# Designing a nanobody against a ferredoxin domain protein

The target is a (2Fe-2S) ferredoxin domain-containing protein from Archangiaceae.

Target sequence: MSDARPVRPPWKSGFVLVCKKCSGNKNLDLRKWLERRLEAEGHDDEVKVLKVSCMDICPKGRVMAVVPPGPEGSPGGCYAVDPLHEREDFYRRVLKLLPEDHPKTH

Starting nanobody, numbered sequentially along the chain: QVKLEESGGGLVQAGGSLRLSCAASGSIDSIELIGWFRQAPGKEREFVADIIWSDGSTYYADSVKGRFTIYRDNYKNTVYLQMNSLKPEDTAVYYCNALDSETEGQYWGQGTQVTVSS

This is the structural model for those sequences.
Amino acid sequence: MSDARPVRPPWKSGFVLVCKKCSGNKNLDLRKWLERRLEAEGHDDEVKVLKVSCMDICPKGRVMAVVPPGPEGSPGGCYAVDPLHEREDFYRRVLKLLPEDHPKTH
Amino acid sequence: QVKLEESGGGLVQAGGSLRLSCAASGSIDSIELIGWFRQAPGKEREFVADIIWSDGSTYYADSVKGRFTIYRDNYKNTVYLQMNSLKPEDTAVYYCNALDSETEGQYWGQGTQVTVSS
């Protein structure tokens, strides 16, 4: 009998799921922005941004995103993000996936 | 393709001011956002401020709110960063960055050095 084989994930610290089909992306592509922000600040091998095509919820003008529970018991969550006005606050939440030895923003 | 060129960096005493410029050229019609990052020696690059091309809305890092102002000049396709009340902690290479709607990539300028002496 064969079992599923465990593999190492392509991220060191976590991932974020971002809906590619939500209408909020037409204002500013949240997946692209988030991925590039992580890269710009040196976190692109720690946290991966993964796109999904449907989360059954597409709030108008917003983008659905999921942050899994963090490595230290952070509960994670499901968020409806306004890419124009809420992207920086959402990024700060994504940074909570990083280990405690990273610089804190506050 | 978008090309970015920064200018306006220099040496200034604490409490002083500088204005950085980022001139955009090339395929500029598809720009979604232009912003500034900075990197001090031995530290990771960090966000400073950005401006959304479509509606002019802005965001600032907490460390610069109330001291820095980002704005654009539509006629020159240039984004400015007015930096007031400068502190030694603002010493860094400042980079202009752009996202556009037609590519997966982002564009960086070469950087301009800002040095704030105490």
């Amino acid at each position: 009998m064969s079992d599923a084989r465990p593999v190492r994930p392509p991220w060191k610290s976590g991932f974020v799921l971002v809906c590619k089909k939500c209408s909020g992306n037409k204002n500013l592509d949240l997946r692209k922005w988030l991925e590039r922000r992580l890269e710009a600040e040196g976190h692109d091998d720690e946290v991966k941004v993964l796109k999904v095509s449907c989360m059954d919820i597409c709030p108008k003008g917003r983008v659905m995103a999921v942050v899994p529970p963090g490595p230290e018991g952070s509960p994670g969550g499901c968020y409806a993000v306004d890419p124009l006005h809420e992207r920086e606050d959402f990024y700060r939440r994504v940074l909570k996936l990083l280990p405690e030895d990273h610089p804190k923003t506050h | 393709q978008v090309k970015l060129e920064e200018s306006g960096g220099g040496l200034v005493q604490a409490g002083g001011s500088l204005r950085l410029s980022c001139a955009a050229s090339g395929s500029i019609d598809s720009i979604e956002l232009i912003g500034w990052f900075r990197q001090a020696p031995g530290k990771e690059r960090e966000f400073v401020a950005d401006i959304i091309w479509s509606d002019g809305s802005t965001y600032y890092a907490d460390s610069v709110k109330g001291r820095f102002t980002i704005y654009r000049d539509n006629y020159k396709n240039t984004v400015y960063l007015q930096m007031n009340s400068l502190k030694p902690e603002d010493t860094a290479v400042y980079y202009c960055n752009a996202l556009d709607s037609e590519t997966e990539g982002q564009y960086w300028g070469q950087g301009t050095q800002v040095t704030v002496s105490s």

Every structure and every effect on binding described here is a computed prediction, not a measurement.

## CDR2 and the neighboring loops

What does Asp50Glu do in CDR2, where the binder's aspartate forms a salt bridge with target Arg87, close to target Glu88? Predicted affinity rises sharply, and this variant becomes the best design so far. Glutamate keeps that bridge, adds one to target Arg36 and hydrogen-bonds to target Trp33. Its extra methylene probably lets it reach both arginines, although it is still near the like-charged Glu88.

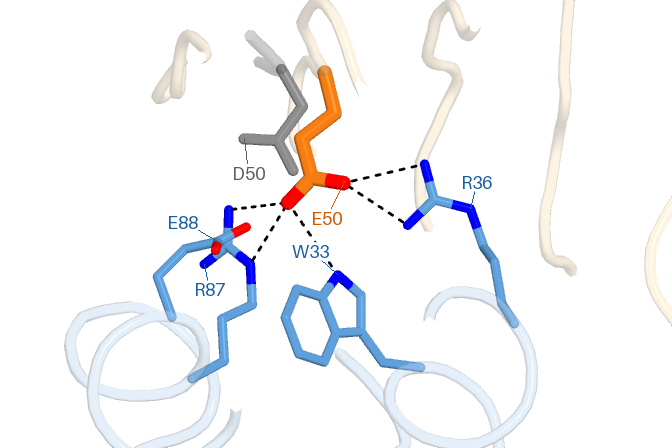
Asp50Glu with target Trp33, Arg36, Arg87 and Glu88; close-ups show the old side chain in gray, the new one in orange and target residues in blue. Dashes in these pictures mark polar contacts in a single prediction; the text counts only contacts that most of the models share.

How do Gly35Arg, Leu99Ile and Ser101His fare together, when the glycine grazes target Arg36, the leucine rests against target Lys32, Trp33 and Arg36, and the serine brushes target Lys32? The variant scores far below the best design so far and is dropped. It cannot be placed reliably on the target. A bulky positive side chain beside Arg36 is a plausible cause, but no replacement is tested alone.

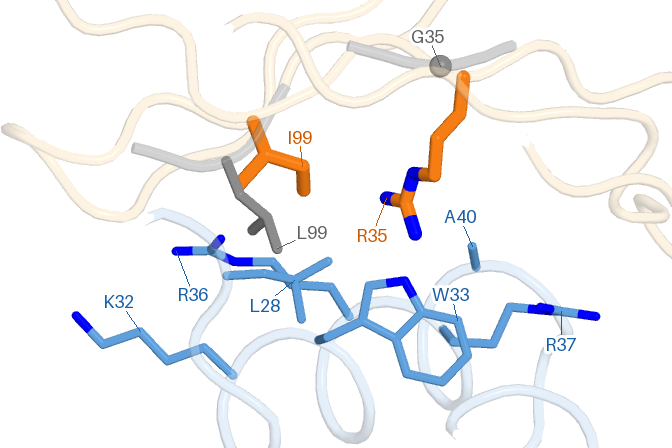
Leu99Ile and Gly35Arg with target Leu28, Lys32, Trp33, Arg36, Arg37 and Ala40.

What follows from Glu104Leu, at a CDR3 glutamate that forms a salt bridge with target Arg31? The replacement is predicted to be deleterious, so glutamate stays. Leucine finds no lasting contact, and the backbone hydrogen bond from binder Asp100 to target Lys32 also disappears. The charge pair may help hold this loop in place.

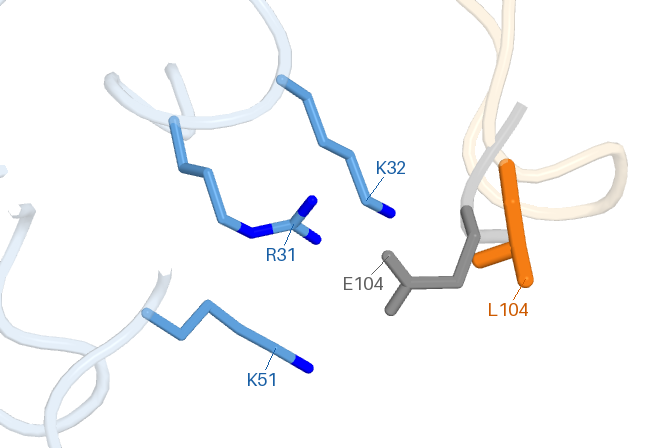
Glu104Leu with target Arg31, Lys32 and Lys51.

What about Asp55Leu, at a CDR2 aspartate that only skims target Leu84? The modelled interface improves, and the leucine is carried forward. It nestles against target Asn27 and Leu84, while binder Ser54 gains a hydrogen bond to Asn27. A nonpolar side chain likely suits Leu84 better than a carboxylate, which prefers to stay in water.

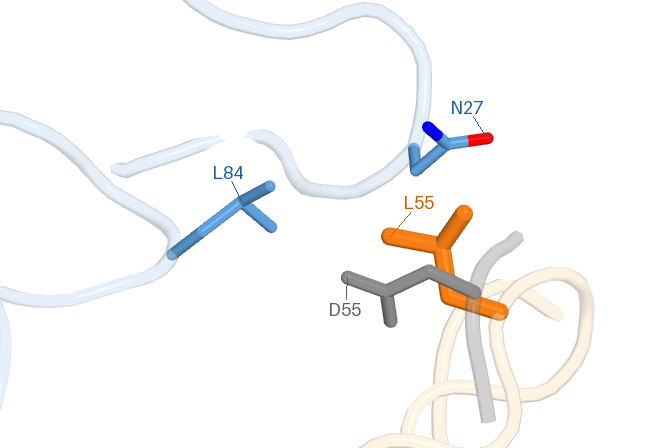
Asp55Leu with target Asn27 and Leu84.

## CDR3 and the edge of CDR2

Does Gln106Asn matter, given that this CDR3 glutamine lies against target Arg36 and hydrogen-bonds to target Glu39? It is predicted to be neutral and is not kept. Asparagine makes the same contacts, so the shorter amide apparently serves equally well.

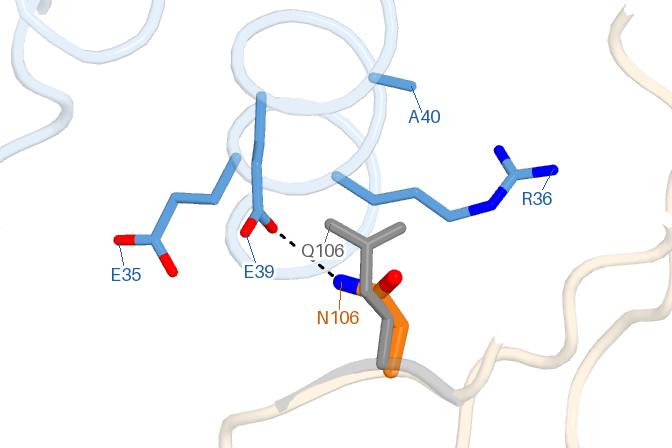
Gln106Asn with target Glu35, Arg36, Glu39 and Ala40.

What is the effect of Glu102Asn, at a CDR3 residue in marginal contact with target Lys32? Predicted affinity is essentially unchanged, and glutamate remains. Asparagine is just as peripheral, which suggests that the charge here contributes little.

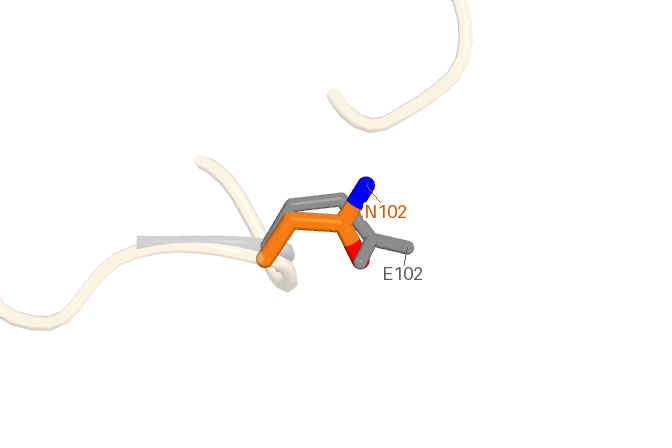
Glu102Asn, with no target residue near enough to be drawn.

How does Ser54His affect a CDR2 position that hydrogen-bonds to target Asn27? The variant scores level with the best design so far, which stands. Histidine merely brushes Asn27, so the serine's bond seems dispensable.

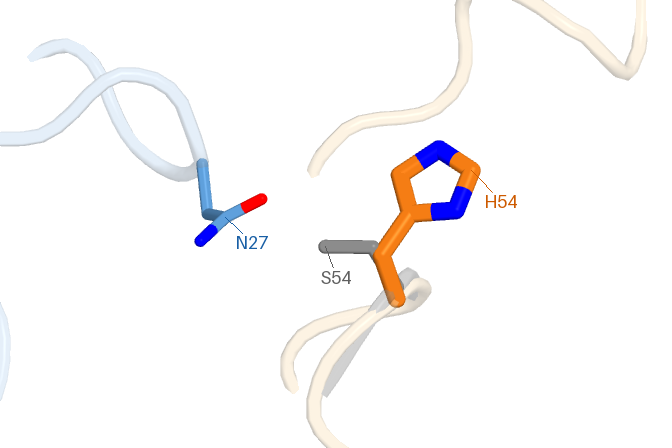
Ser54His with target Asn27.

What happens with Gln106Glu, at the glutamine that touches target Arg36 and hydrogen-bonds to target Glu39? It is computed to be strongly unfavorable and is discarded. Glutamate still lies against Arg36, but the hydrogen bond gives way to a negative charge beside Glu39. Since the two side chains are almost the same shape, repulsion is the likely reason.

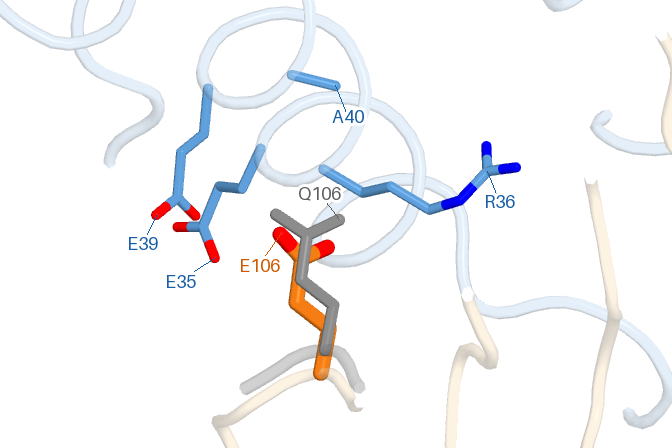
Gln106Glu with target Glu35, Arg36, Glu39 and Ala40.

And Ser54Gln, at the serine bonded to target Asn27? The modelled interface holds steady, and serine is retained. Like histidine, glutamine makes only glancing contact with Asn27, again suggesting a tolerant position.

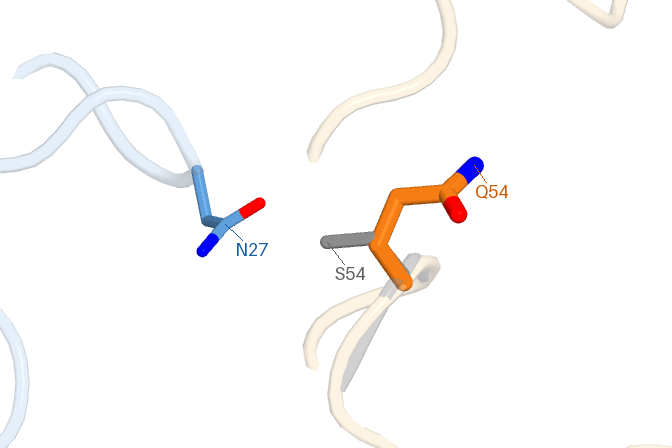
Ser54Gln with target Asn27.

## Across the three CDRs

What comes of combining Glu32Val, Thr58Ile and Gln106Thr, where the glutamate hydrogen-bonds to the backbone of target Asp29, the threonine has no stable contact, and the glutamine meets target Arg36 and Glu39? The set is predicted to be neutral and is not adopted. In the binder, Val32 leans on target Leu28, Ile58 stays out of contact, and Thr106 keeps Arg36 but loses Glu39. Unless other effects compensate, avoiding a negative charge at position 106 matters more than bonding to Glu39.

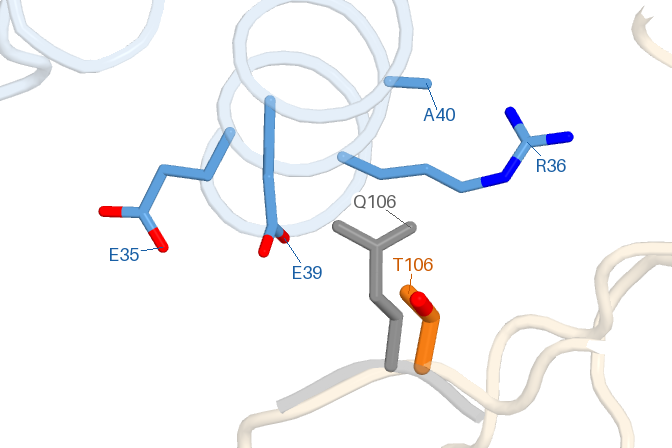
Gln106Thr with target Glu35, Arg36, Glu39 and Ala40.

What does Leu55Ser do where the leucine sits against target Asn27 and Leu84? Predicted affinity falls, so leucine stays. Serine makes no persistent contact, and binder Ser54 loses its bond to Asn27. With both aspartate and serine scoring below leucine, nonpolar bulk seems to matter here, beyond simply removing a charge.

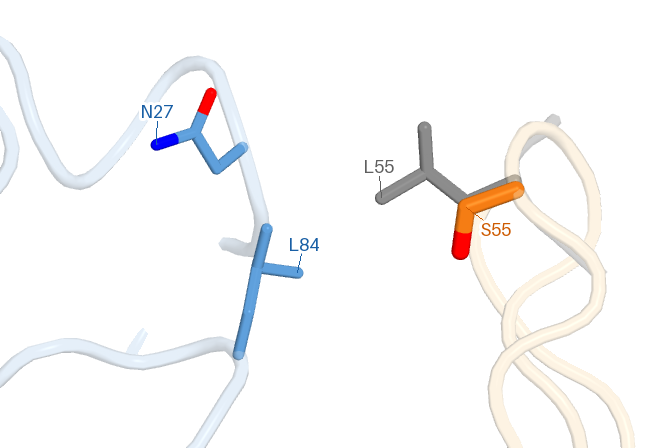
Leu55Ser with target Asn27 and Leu84.

How do Leu33Gly, Tyr59Phe and Asp100Glu work together, when the leucine contacts target Leu28, the tyrosine touches target Glu88 and hydrogen-bonds to target Arg92, and the aspartate makes a backbone hydrogen bond with target Lys32? The combination is computed to be highly unfavorable and is set aside. No dependable binding arrangement emerges. Glycine may remove nonpolar contact and loosen CDR1, but its share of the loss is unknown.

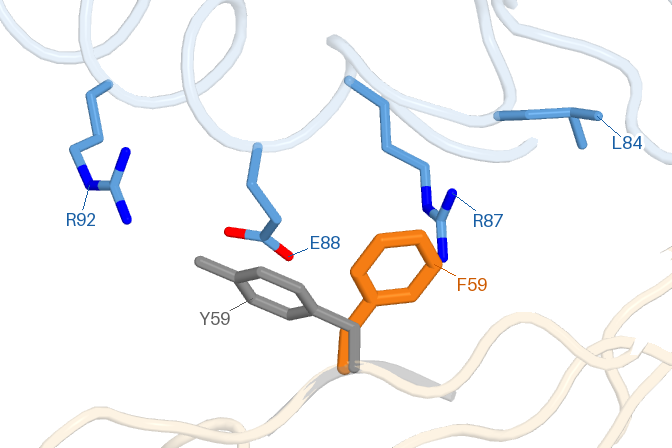
Tyr59Phe, with the variant laid onto the earlier design's pose, beside target Leu84, Arg87, Glu88 and Arg92.

What of Leu33Asp, Ser54Arg and Asp100Asn, at residues that meet target Leu28, Asn27 and Lys32, respectively? The modelled interface deteriorates greatly, and none is kept. In the binder, Asp33 forms a salt bridge with target Arg87, Arg54 grazes Asn27, Asn100 keeps its backbone bond, and Leu55 loses target Leu84. Lost nonpolar contact may outweigh the new bridge, though the replacements cannot be judged separately.

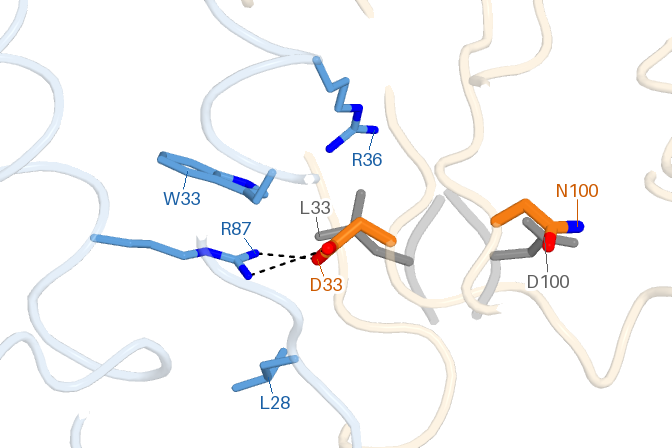
Leu33Asp and Asp100Asn with target Leu28, Trp33, Arg36 and Arg87.

## Around the target's Arg36, Arg87 and Glu88

Does Tyr59Asp shift the outcome, given the tyrosine's contact with target Glu88 and hydrogen bond to target Arg92? It is predicted to be neutral, and tyrosine remains. Aspartate loses the hydrogen bond and puts a like charge against Glu88. The contacts do not explain why this is tolerated, but the tyrosine appears nonessential.

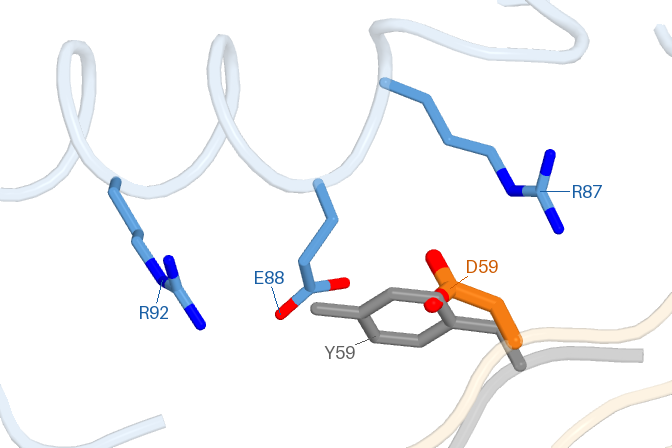
Tyr59Asp with target Arg87, Glu88 and Arg92.

What results from Glu32Val, Tyr59Gly and Asn97Asp, where the glutamate bonds to the backbone of target Asp29, the tyrosine meets target Glu88 and Arg92, and the asparagine hydrogen-bonds to target Arg36? Together they are predicted to be beneficial, and all are carried forward. In the binder, Val32 rests on target Leu28, Gly59 just skims target Arg87, and Asp97 forms a salt bridge with Arg36. Binder Glu50 also no longer sits close to target Glu88. The new bridge is an appealing explanation, but no variant isolates it.

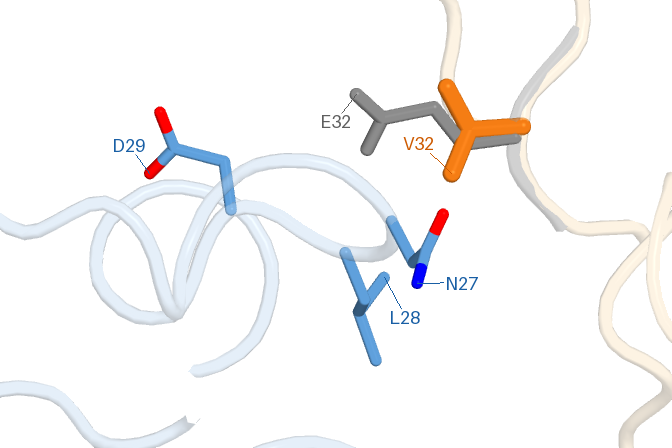
Glu32Val with target Asn27, Leu28 and Asp29.

How do Glu50Asp, Gly59Tyr and Ser101Arg fare, when the glutamate engages target Trp33, Arg36 and Arg87, the glycine grazes target Arg87, and the serine makes a backbone hydrogen bond with target Lys32? Predicted affinity falls steeply, and the best design so far stands. Binder Asp50 retains Arg87 but loses Trp33 and Arg36, and lies near target Glu88. Binder Tyr59 regains target Glu88 and Arg92, while binder Arg101 keeps the backbone bond. The shorter acid is a likely contributor, since Asp50Glu alone gave a large predicted gain, though the other replacements may add to the loss.

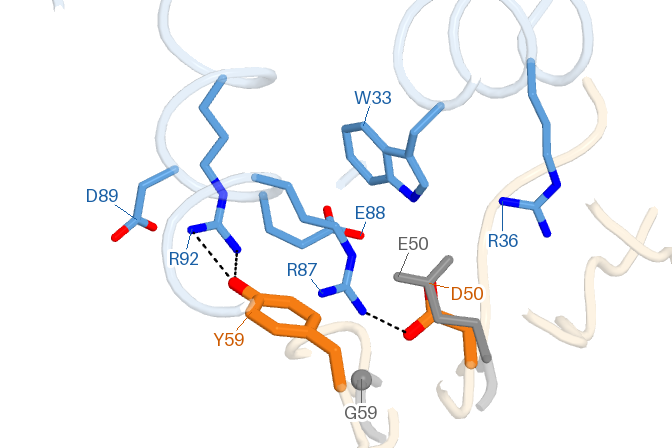
Glu50Asp and Gly59Tyr with target Trp33, Arg36, Arg87, Glu88, Asp89 and Arg92.

## The whole interface

The best design overall carries Glu32Val, Asp50Glu, Asp55Leu, Tyr59Gly and Asn97Asp. It scores far above the starting nanobody, and its interface is modelled with confidence.

Final sequence: QVKLEESGGGLVQAGGSLRLSCAASGSIDSIVLIGWFRQAPGKEREFVAEIIWSLGSTGYADSVKGRFTIYRDNYKNTVYLQMNSLKPEDTAVYYCDALDSETEGQYWGQGTQVTVSS

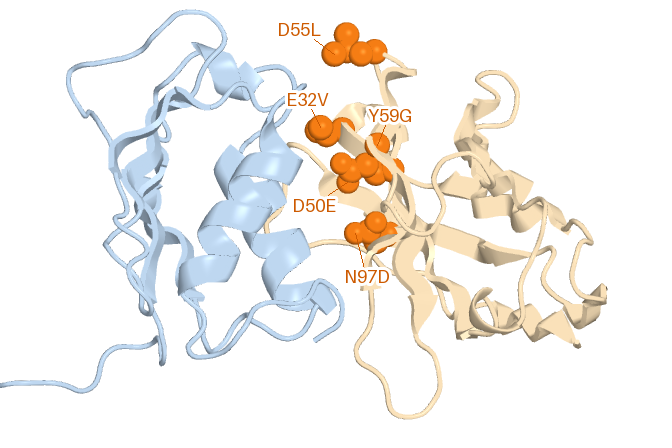
The final complex, with the target in pale blue, the binder in pale orange and side chains that differ from the start as orange spheres.

The predictions favor acidic side chains that reach the target's helical arginines. Binder position 50 does best with glutamate, long enough to engage both Arg36 and Arg87 as well as Trp33. Binder Glu104 pairs with target Arg31, and binder Asp97 with target Arg36, although the evidence for Asp97 comes only from a combination.

The target's loops appear to prefer nonpolar partners: leucine at binder position 55 against target Asn27 and Leu84 and, less certainly, binder Val32 and Leu33 against target Leu28. CDR3 also holds target Lys32 through backbone hydrogen bonds. The framework contacts, untested here, include binder Phe37, Phe47 and Trp108 along the target's Arg36 to Glu41 stretch, and binder Asp62 with target Arg92.

Binder positions 54, 59 and 102 tolerate the single replacements tried, and position 106 accepts either amide. The predictions argue against glutamate at 106 beside target Glu39, small polar residues at 55, shortening the acid at 50 and replacing the acid at 104 with leucine. Combinations that remove binder Leu33 or include arginine at binder position 35 also score poorly, though the blame there cannot be assigned to one residue.